# Tuning a minibinder against endoribonuclease YbeY

The starting design was a helical minibinder of 78 residues, modelled against the endoribonuclease YbeY. Every structure and outcome here was predicted by computer, and none has been tested at the bench.

Target sequence: MPDTAMAPEIDVLIEAEGWAGVDLDGVAARAVRAALDHRGIEEAEIAILACDDARIASLNADFRGKPRPTNVLSWPTEDRAPDVEGGHPAPPDDPELGDIAIAWETCAAEARAGDIPLDHHLTHLLIHATLHLLGYDHERDGDAALMEGVEVEILADLGIENPYR

Starting binder: MTLEERLRYYAESKAFRLLRRAARRGLSDLDFYRRFFAPGSGSPEERRRALQRENEVPVSEELYEALREVLEERLARQ

The binder's first helix lay across the target's strands. Binder residues L7 and Y10 rested on the target's L13, while the binder's R6, K14, R17, R20, R21 and R24 formed salt bridges with acidic side chains. Further along, a binder loop set P58 among the target's L49, L59, W75 and D99. Each mutant was built from, and compared with, the parent sequence, meaning the best design up to that point.

1. The first mutant combined Y10->W, R21->K and Q52->Y. In helix 1, Y10 had lain against the target's D11, V12, L13 and A47, and R21 had paired with its E96 and D99. Q52, in helix 3, had only grazed target residues L59, D62 and F63. Under these swaps, predicted binding was far worse, and the parent sequence stayed. No reliable bound structure emerged. Tryptophan may have been too bulky for the tyrosine's place, though any of the swaps could have contributed.

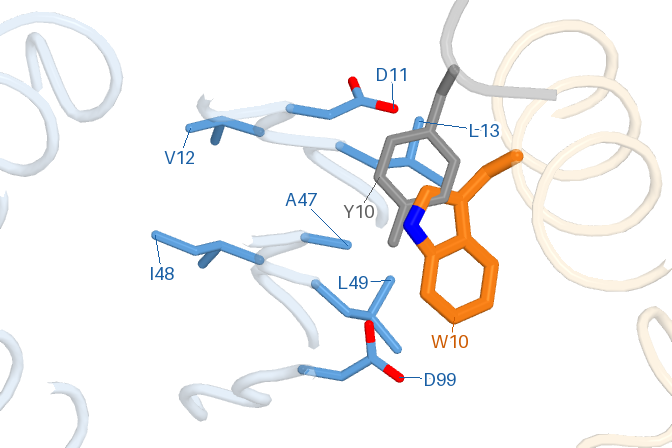
Y10->W beside target residues including D11, V12, L13 and A47, with the old side chain gray, the new one orange and the target's residues blue. Dashes in these pictures mark polar contacts in a single prediction; some don't hold up in repeat predictions, and the text doesn't count them.

2. P58->H changed the loop proline that nestled against the target's L49, L59, W75 and D99. Introducing it brought a steep decline in predicted binding, and the swap was dropped. The mutant could not be placed on the target with confidence. Since this was the only change, a reasonable inference is that this largely hydrophobic patch suits a compact, nonpolar side chain better than a larger, polar ring.

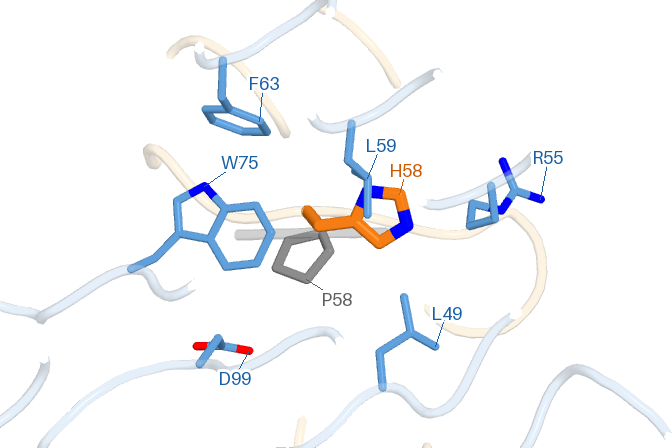
P58->H overlaid on the parent's pose, near target residues L49, L59, W75 and D99.

3. E61->P replaced a helix 4 glutamate that had only brushed the target's R55. Compared with the parent sequence, it was predicted to enhance affinity greatly, and it was carried forward. The proline made equally little contact, but its surroundings shifted. The binder's E62 gained a salt bridge to target R55, the binder's R48 no longer sat close to that like charge, and binder Y10 reached target I48. Proline restricts the backbone and often fits well at the beginning of a helix, so it may have helped by positioning its neighbours.

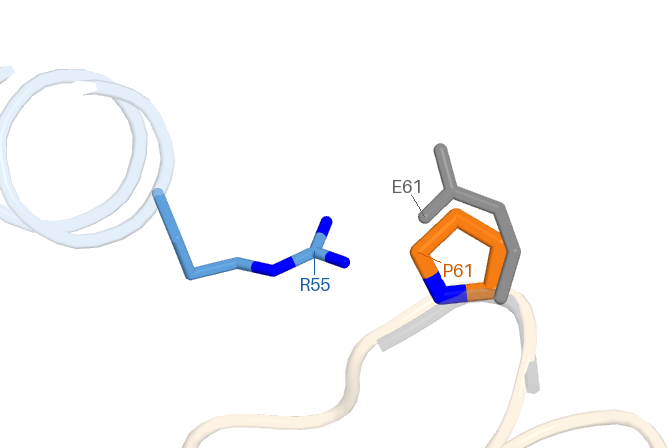
E61->P beside the target's R55.

4. This mutant carried R17->Q, R24->M and E62->D. In helix 1, R17 had bridged to the target's E9, D11 and E45, and R24 to its D94. In helix 4, E62 had paired with target R55 while lying near the like-charged E15. The predicted result was binding sharply down against the parent sequence, so none was kept. There was no dependable pose to inspect. Removing positive charges that faced an acidic surface is a plausible cause, although the shorter aspartate may also have mattered.

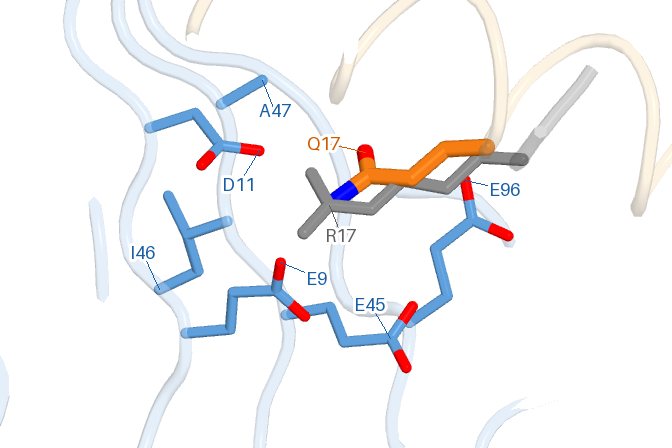
R17->Q overlaid on the parent's pose, near target residues E9, D11, E45 and E96.

5. R6->K, R17->K and R24->K exchanged helix 1 arginines for lysines. R6 had hydrogen-bonded to the target's V12 backbone, touched its L13 and I14, and paired with its D25. R17 had bridged to target E9, D11 and E45, and R24 to target D94. With the lysines in place, the binder roughly matched the parent sequence in predicted binding, and the parent was retained. K17 still bridged to E9 and D11, and K24 to D94, but K6 had no lasting contact and binder Y10 left target I48. Keeping the charge was apparently enough at 17 and 24, and R6's contacts seemed dispensable.

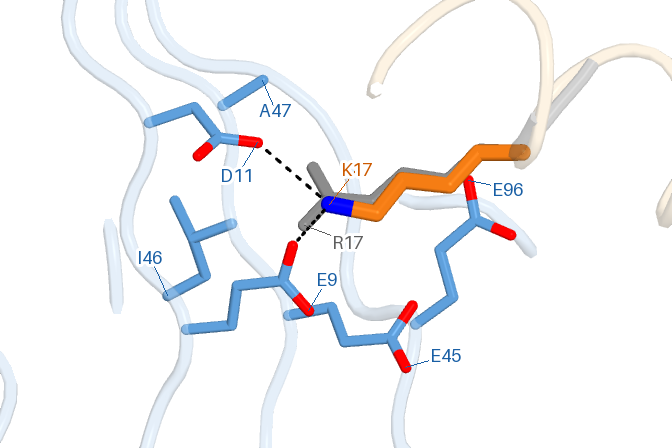
R17->K among target residues E9, D11, E45 and E96.

6. Next came Y9->F and F16->H in helix 1, with P58->V in the loop. Y9 had skimmed the target's D11, F16 had no regular partner, and P58 had rested on target L59, W75 and D99. This form of the binder was predicted to grip about as tightly as the parent sequence, and was not adopted. V58 still lay against L59 and W75, and its backbone hydrogen-bonded to D99. Binder R17 gained hydrogen bonds to the target backbone at E9 and I46, while binder Y10 lost touch with target I48. Small, nonpolar valine probably filled the proline's role in a way histidine could not.

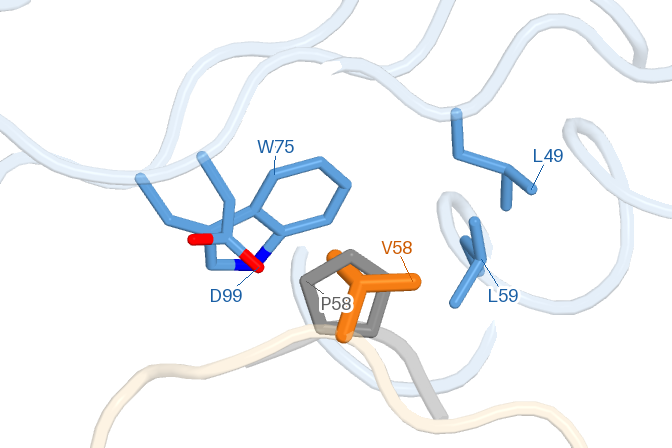
P58->V beside target residues L49, L59, W75 and D99.

7. Y10->T and R20->M in helix 1 came with R49->Y in helix 3. Y10 had covered the target's D11, V12, L13, A47 and I48, R20 had paired with its E45 and E96, and R49 with its D62. Under these changes, computed binding was much worse, and all were discarded. No trustworthy bound arrangement was found. The mutant gave up a broad aromatic contact and salt-bridging charges together, so either loss could have been responsible.

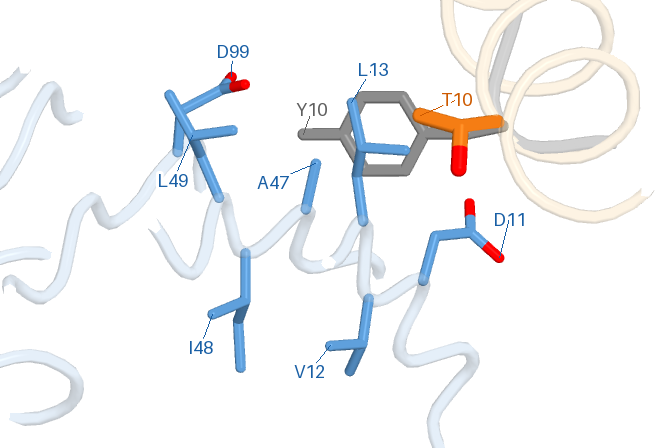
Y10->T overlaid on the parent's pose, near target residues D11, V12, L13, A47 and I48.

8. This mutant joined Y9->R and R24->K in helix 1 to V57->N in the loop. Y9 had made glancing contact with the target's D11, R24 had paired with its D94, and V57 had brushed its F63, W75 and D99. Introducing the swaps gave an improvement in predicted binding, and the mutant became the parent sequence. N57 hydrogen-bonded to D99 and K24 kept the bridge to D94, while R9 found no steady partner and binder Y10 slipped off target I48. The new hydrogen bond may have helped, as may extra positive charge near an acidic target, but neither was tested alone.

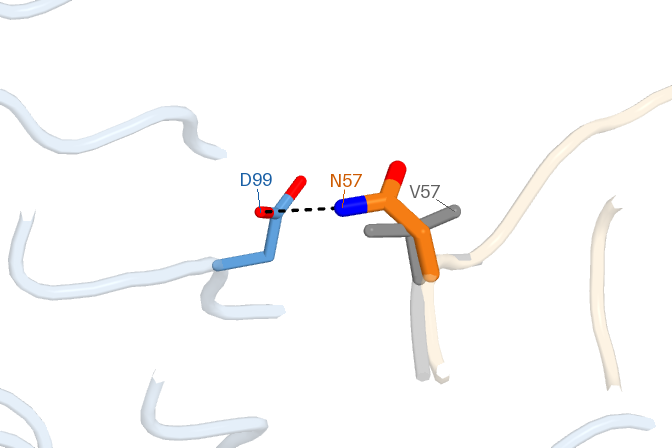
V57->N beside the target's D99.

9. R9->Y and K24->R restored earlier residues in helix 1, while D31->E lengthened a side chain in helix 2. Of the old residues, only K24 had held a steady contact, its salt bridge to the target's D94. Compared with the parent sequence, the combination was predicted to reduce affinity severely, and it was set aside. It yielded no convincing pose. The contacts do not explain so large a fall, especially as arginine at 24 had paired with D94 before.

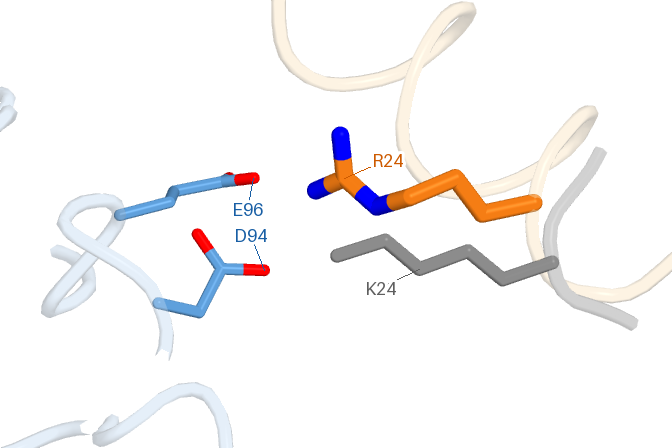
K24->R overlaid on the parent's pose, near target residues D94 and E96.

10. R6->K and K24->F in helix 1 were combined with E56->R in the loop. R6 had engaged the target's V12, I14 and D25, K24 had bridged to its D94, and E56 had lightly touched its F63 and W75. The modelled result was binding far below that of the parent sequence, which stayed. All the new side chains made only marginal contact, and the D94 bridge was gone. Also lost were binder R20's bridge to target E96 and the links from binder R21 and N57 to target D99. Because lysine at 6 had been tolerated in mutant 5, losing the charge at 24 is a likelier suspect, though it was not isolated.

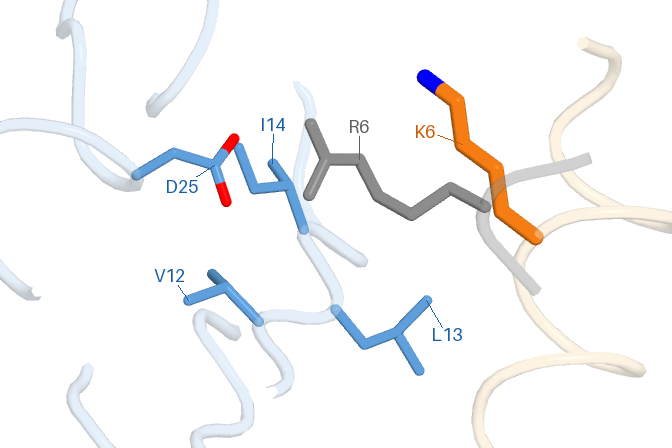
R6->K near target residues V12, L13, I14 and D25.

11. Here the swaps were S13->N in helix 1, D31->E in helix 2 and N57->V in the loop. S13 had hydrogen-bonded to the target's D11 and N57 to its D99, while D31 had no consistent contact. With these in place, the binder was predicted to outperform the parent sequence, and all were carried forward. N13 kept the hydrogen bond to D11 and also pressed against it. V57 leaned on D99, binder P58 regained target L49, and E31 remained unengaged. The longer asparagine may have fitted D11 more snugly, and a hydrogen bond from position 57 did not appear essential.

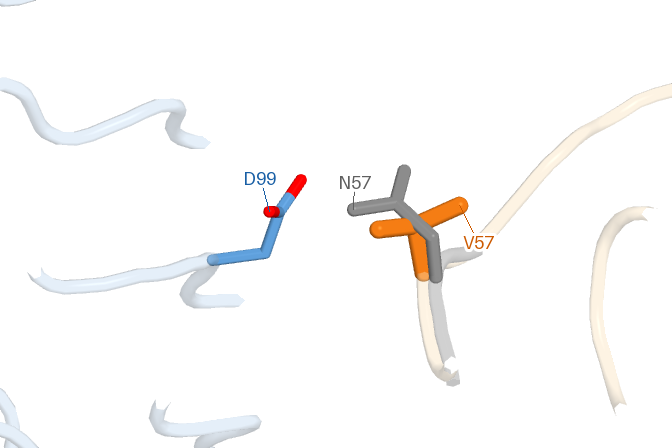
N57->V beside the target's D99.

12. K24->R in helix 1 accompanied the loop swaps E56->R and V57->A. K24 had paired with the target's D94, E56 had rested on its F63, and V57 on its D99. This version was expected to hold the target about as tightly as the parent sequence, which was kept. R24 preserved the salt bridge, while R56 and A57 only skimmed the surface around target F63 and W75. That suggests close packing at 56 and 57 contributed little, and that either positive residue could serve at 24.

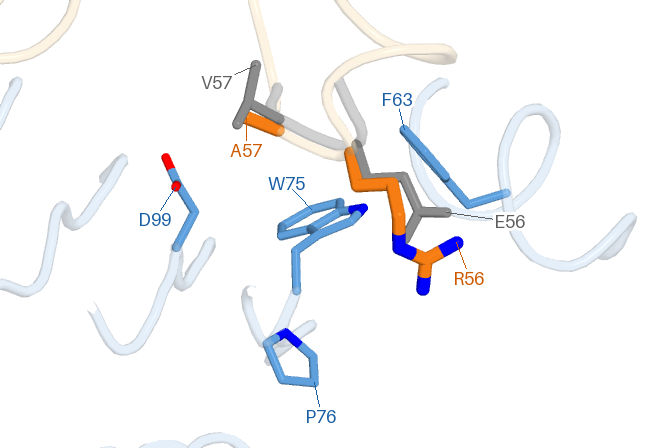
E56->R and V57->A near target residues F63, W75, P76 and D99.

13. R21->Y replaced the helix 1 arginine that lay against the target's E96 and formed salt bridges with both E96 and D99. Under this swap, predicted binding was worse, and the parent sequence stood. The tyrosine made no sustained contact. Binder R17 also lost its packing against target E45, as did binder P58 against target L49. A neutral ring cannot replace an ion pair, so the lost attraction to these acids is the likely explanation.

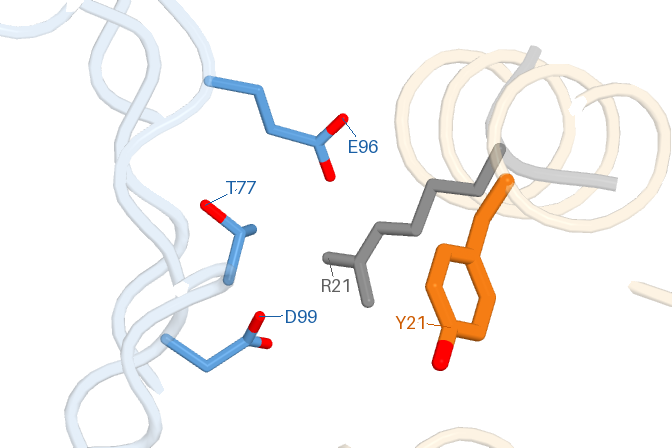
R21->Y near target residues T77, E96 and D99.

14. This mutant brought together R6->S in helix 1, E56->R in the loop and E69->A in helix 4. R6 had contacted the target's V12, I14 and D25, E56 had leaned on its F63, and E69 had no stable partner on the target. Introducing them produced no appreciable shift in predicted binding, and the parent sequence remained. S6 just reached target L13, and R56 grazed the target's stretch from W75 to D79. Binder V57 and P58 lost their packing against target D99 and L49, respectively. As in mutant 5, R6 seemed to matter less than its contacts implied.

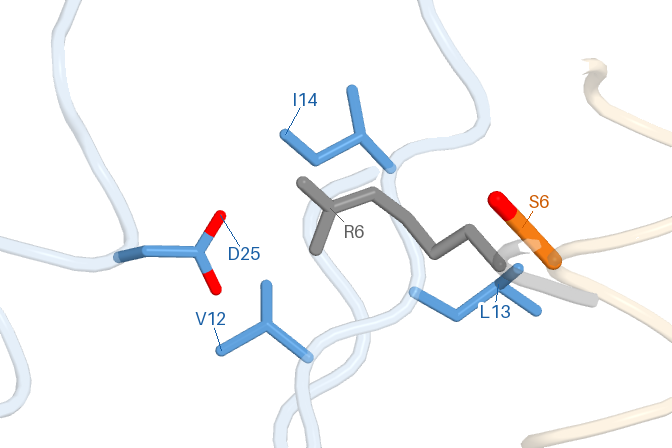
R6->S near target residues V12, L13, I14 and D25.

15. L7->V, R9->P and R21->N all fell in helix 1. L7 had touched the target's L13, R9 had no persistent contact, and R21 had bridged to target E96 and D99. Compared with the parent sequence, the swaps were predicted to reduce affinity, and they were not kept. V7 still met L13 and P9 remained unengaged, but N21 offered only a hydrogen bond to E96, and binder P58 lost target L49. Losing the charge at 21 would fit mutant 13, although a proline within the helix could also have strained it.

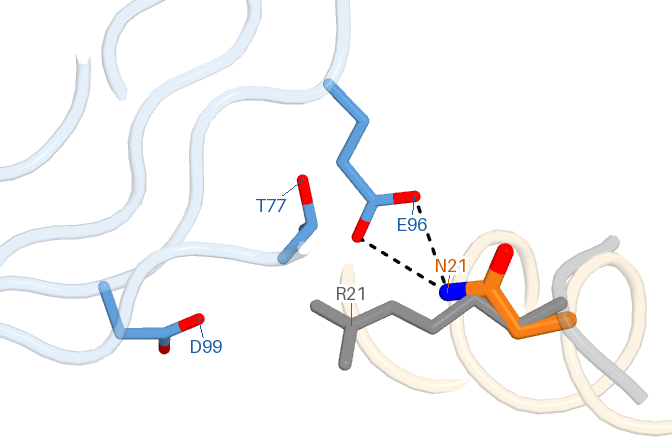
R21->N near target residues T77, E96 and D99.

The best design overall was mutant 11, which had a confidently modelled interface and was predicted to bind far better than the start. It carried Y9->R, S13->N, R24->K, D31->E and E61->P, with position 57 back at its original valine.

Final binder: MTLEERLRRYAENKAFRLLRRAAKRGLSDLEFYRRFFAPGSGSPEERRRALQRENEVPVSPELYEALREVLEERLARQ

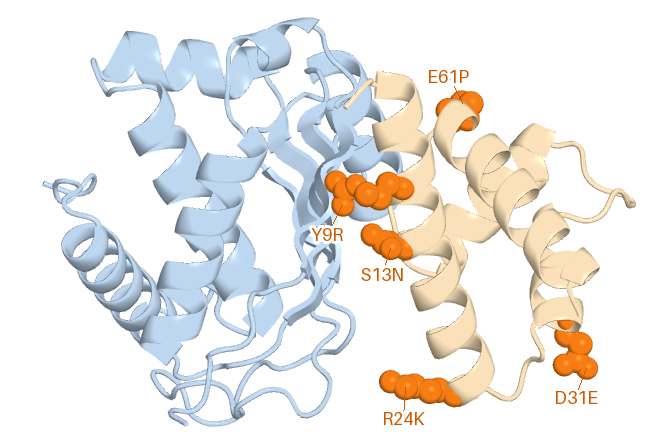
The whole final complex, with the target pale blue, the binder pale orange and the side chains that differ from the start shown as orange spheres.

Against this face of YbeY, the predictions favored a positively charged first helix. Binder positions 14, 17, 20, 21 and 24 met the acidic surface formed by the target's E9, D11, E45, D94, E96 and D99. The clearest case was for arginine at 21, while lysine appeared acceptable at 17 and 24. On the same helix, the best design kept tyrosine at 10 over the target's strands and a hydrogen-bonding asparagine at 13 facing target D11.

Beyond that helix, the predictions favored a compact nonpolar residue at binder position 58, proline or valine, against the target's L59 and W75. They also favored proline at 61, which came with a salt bridge from binder E62 to target R55. Binder positions 6, 56 and 57 looked more forgiving. The changes to avoid were histidine at 58 and an uncharged residue at 21. On the weaker evidence of combined swaps, the predictions also argued against replacing the binder's Y10 or removing the positive charge at 17, 20 or 24.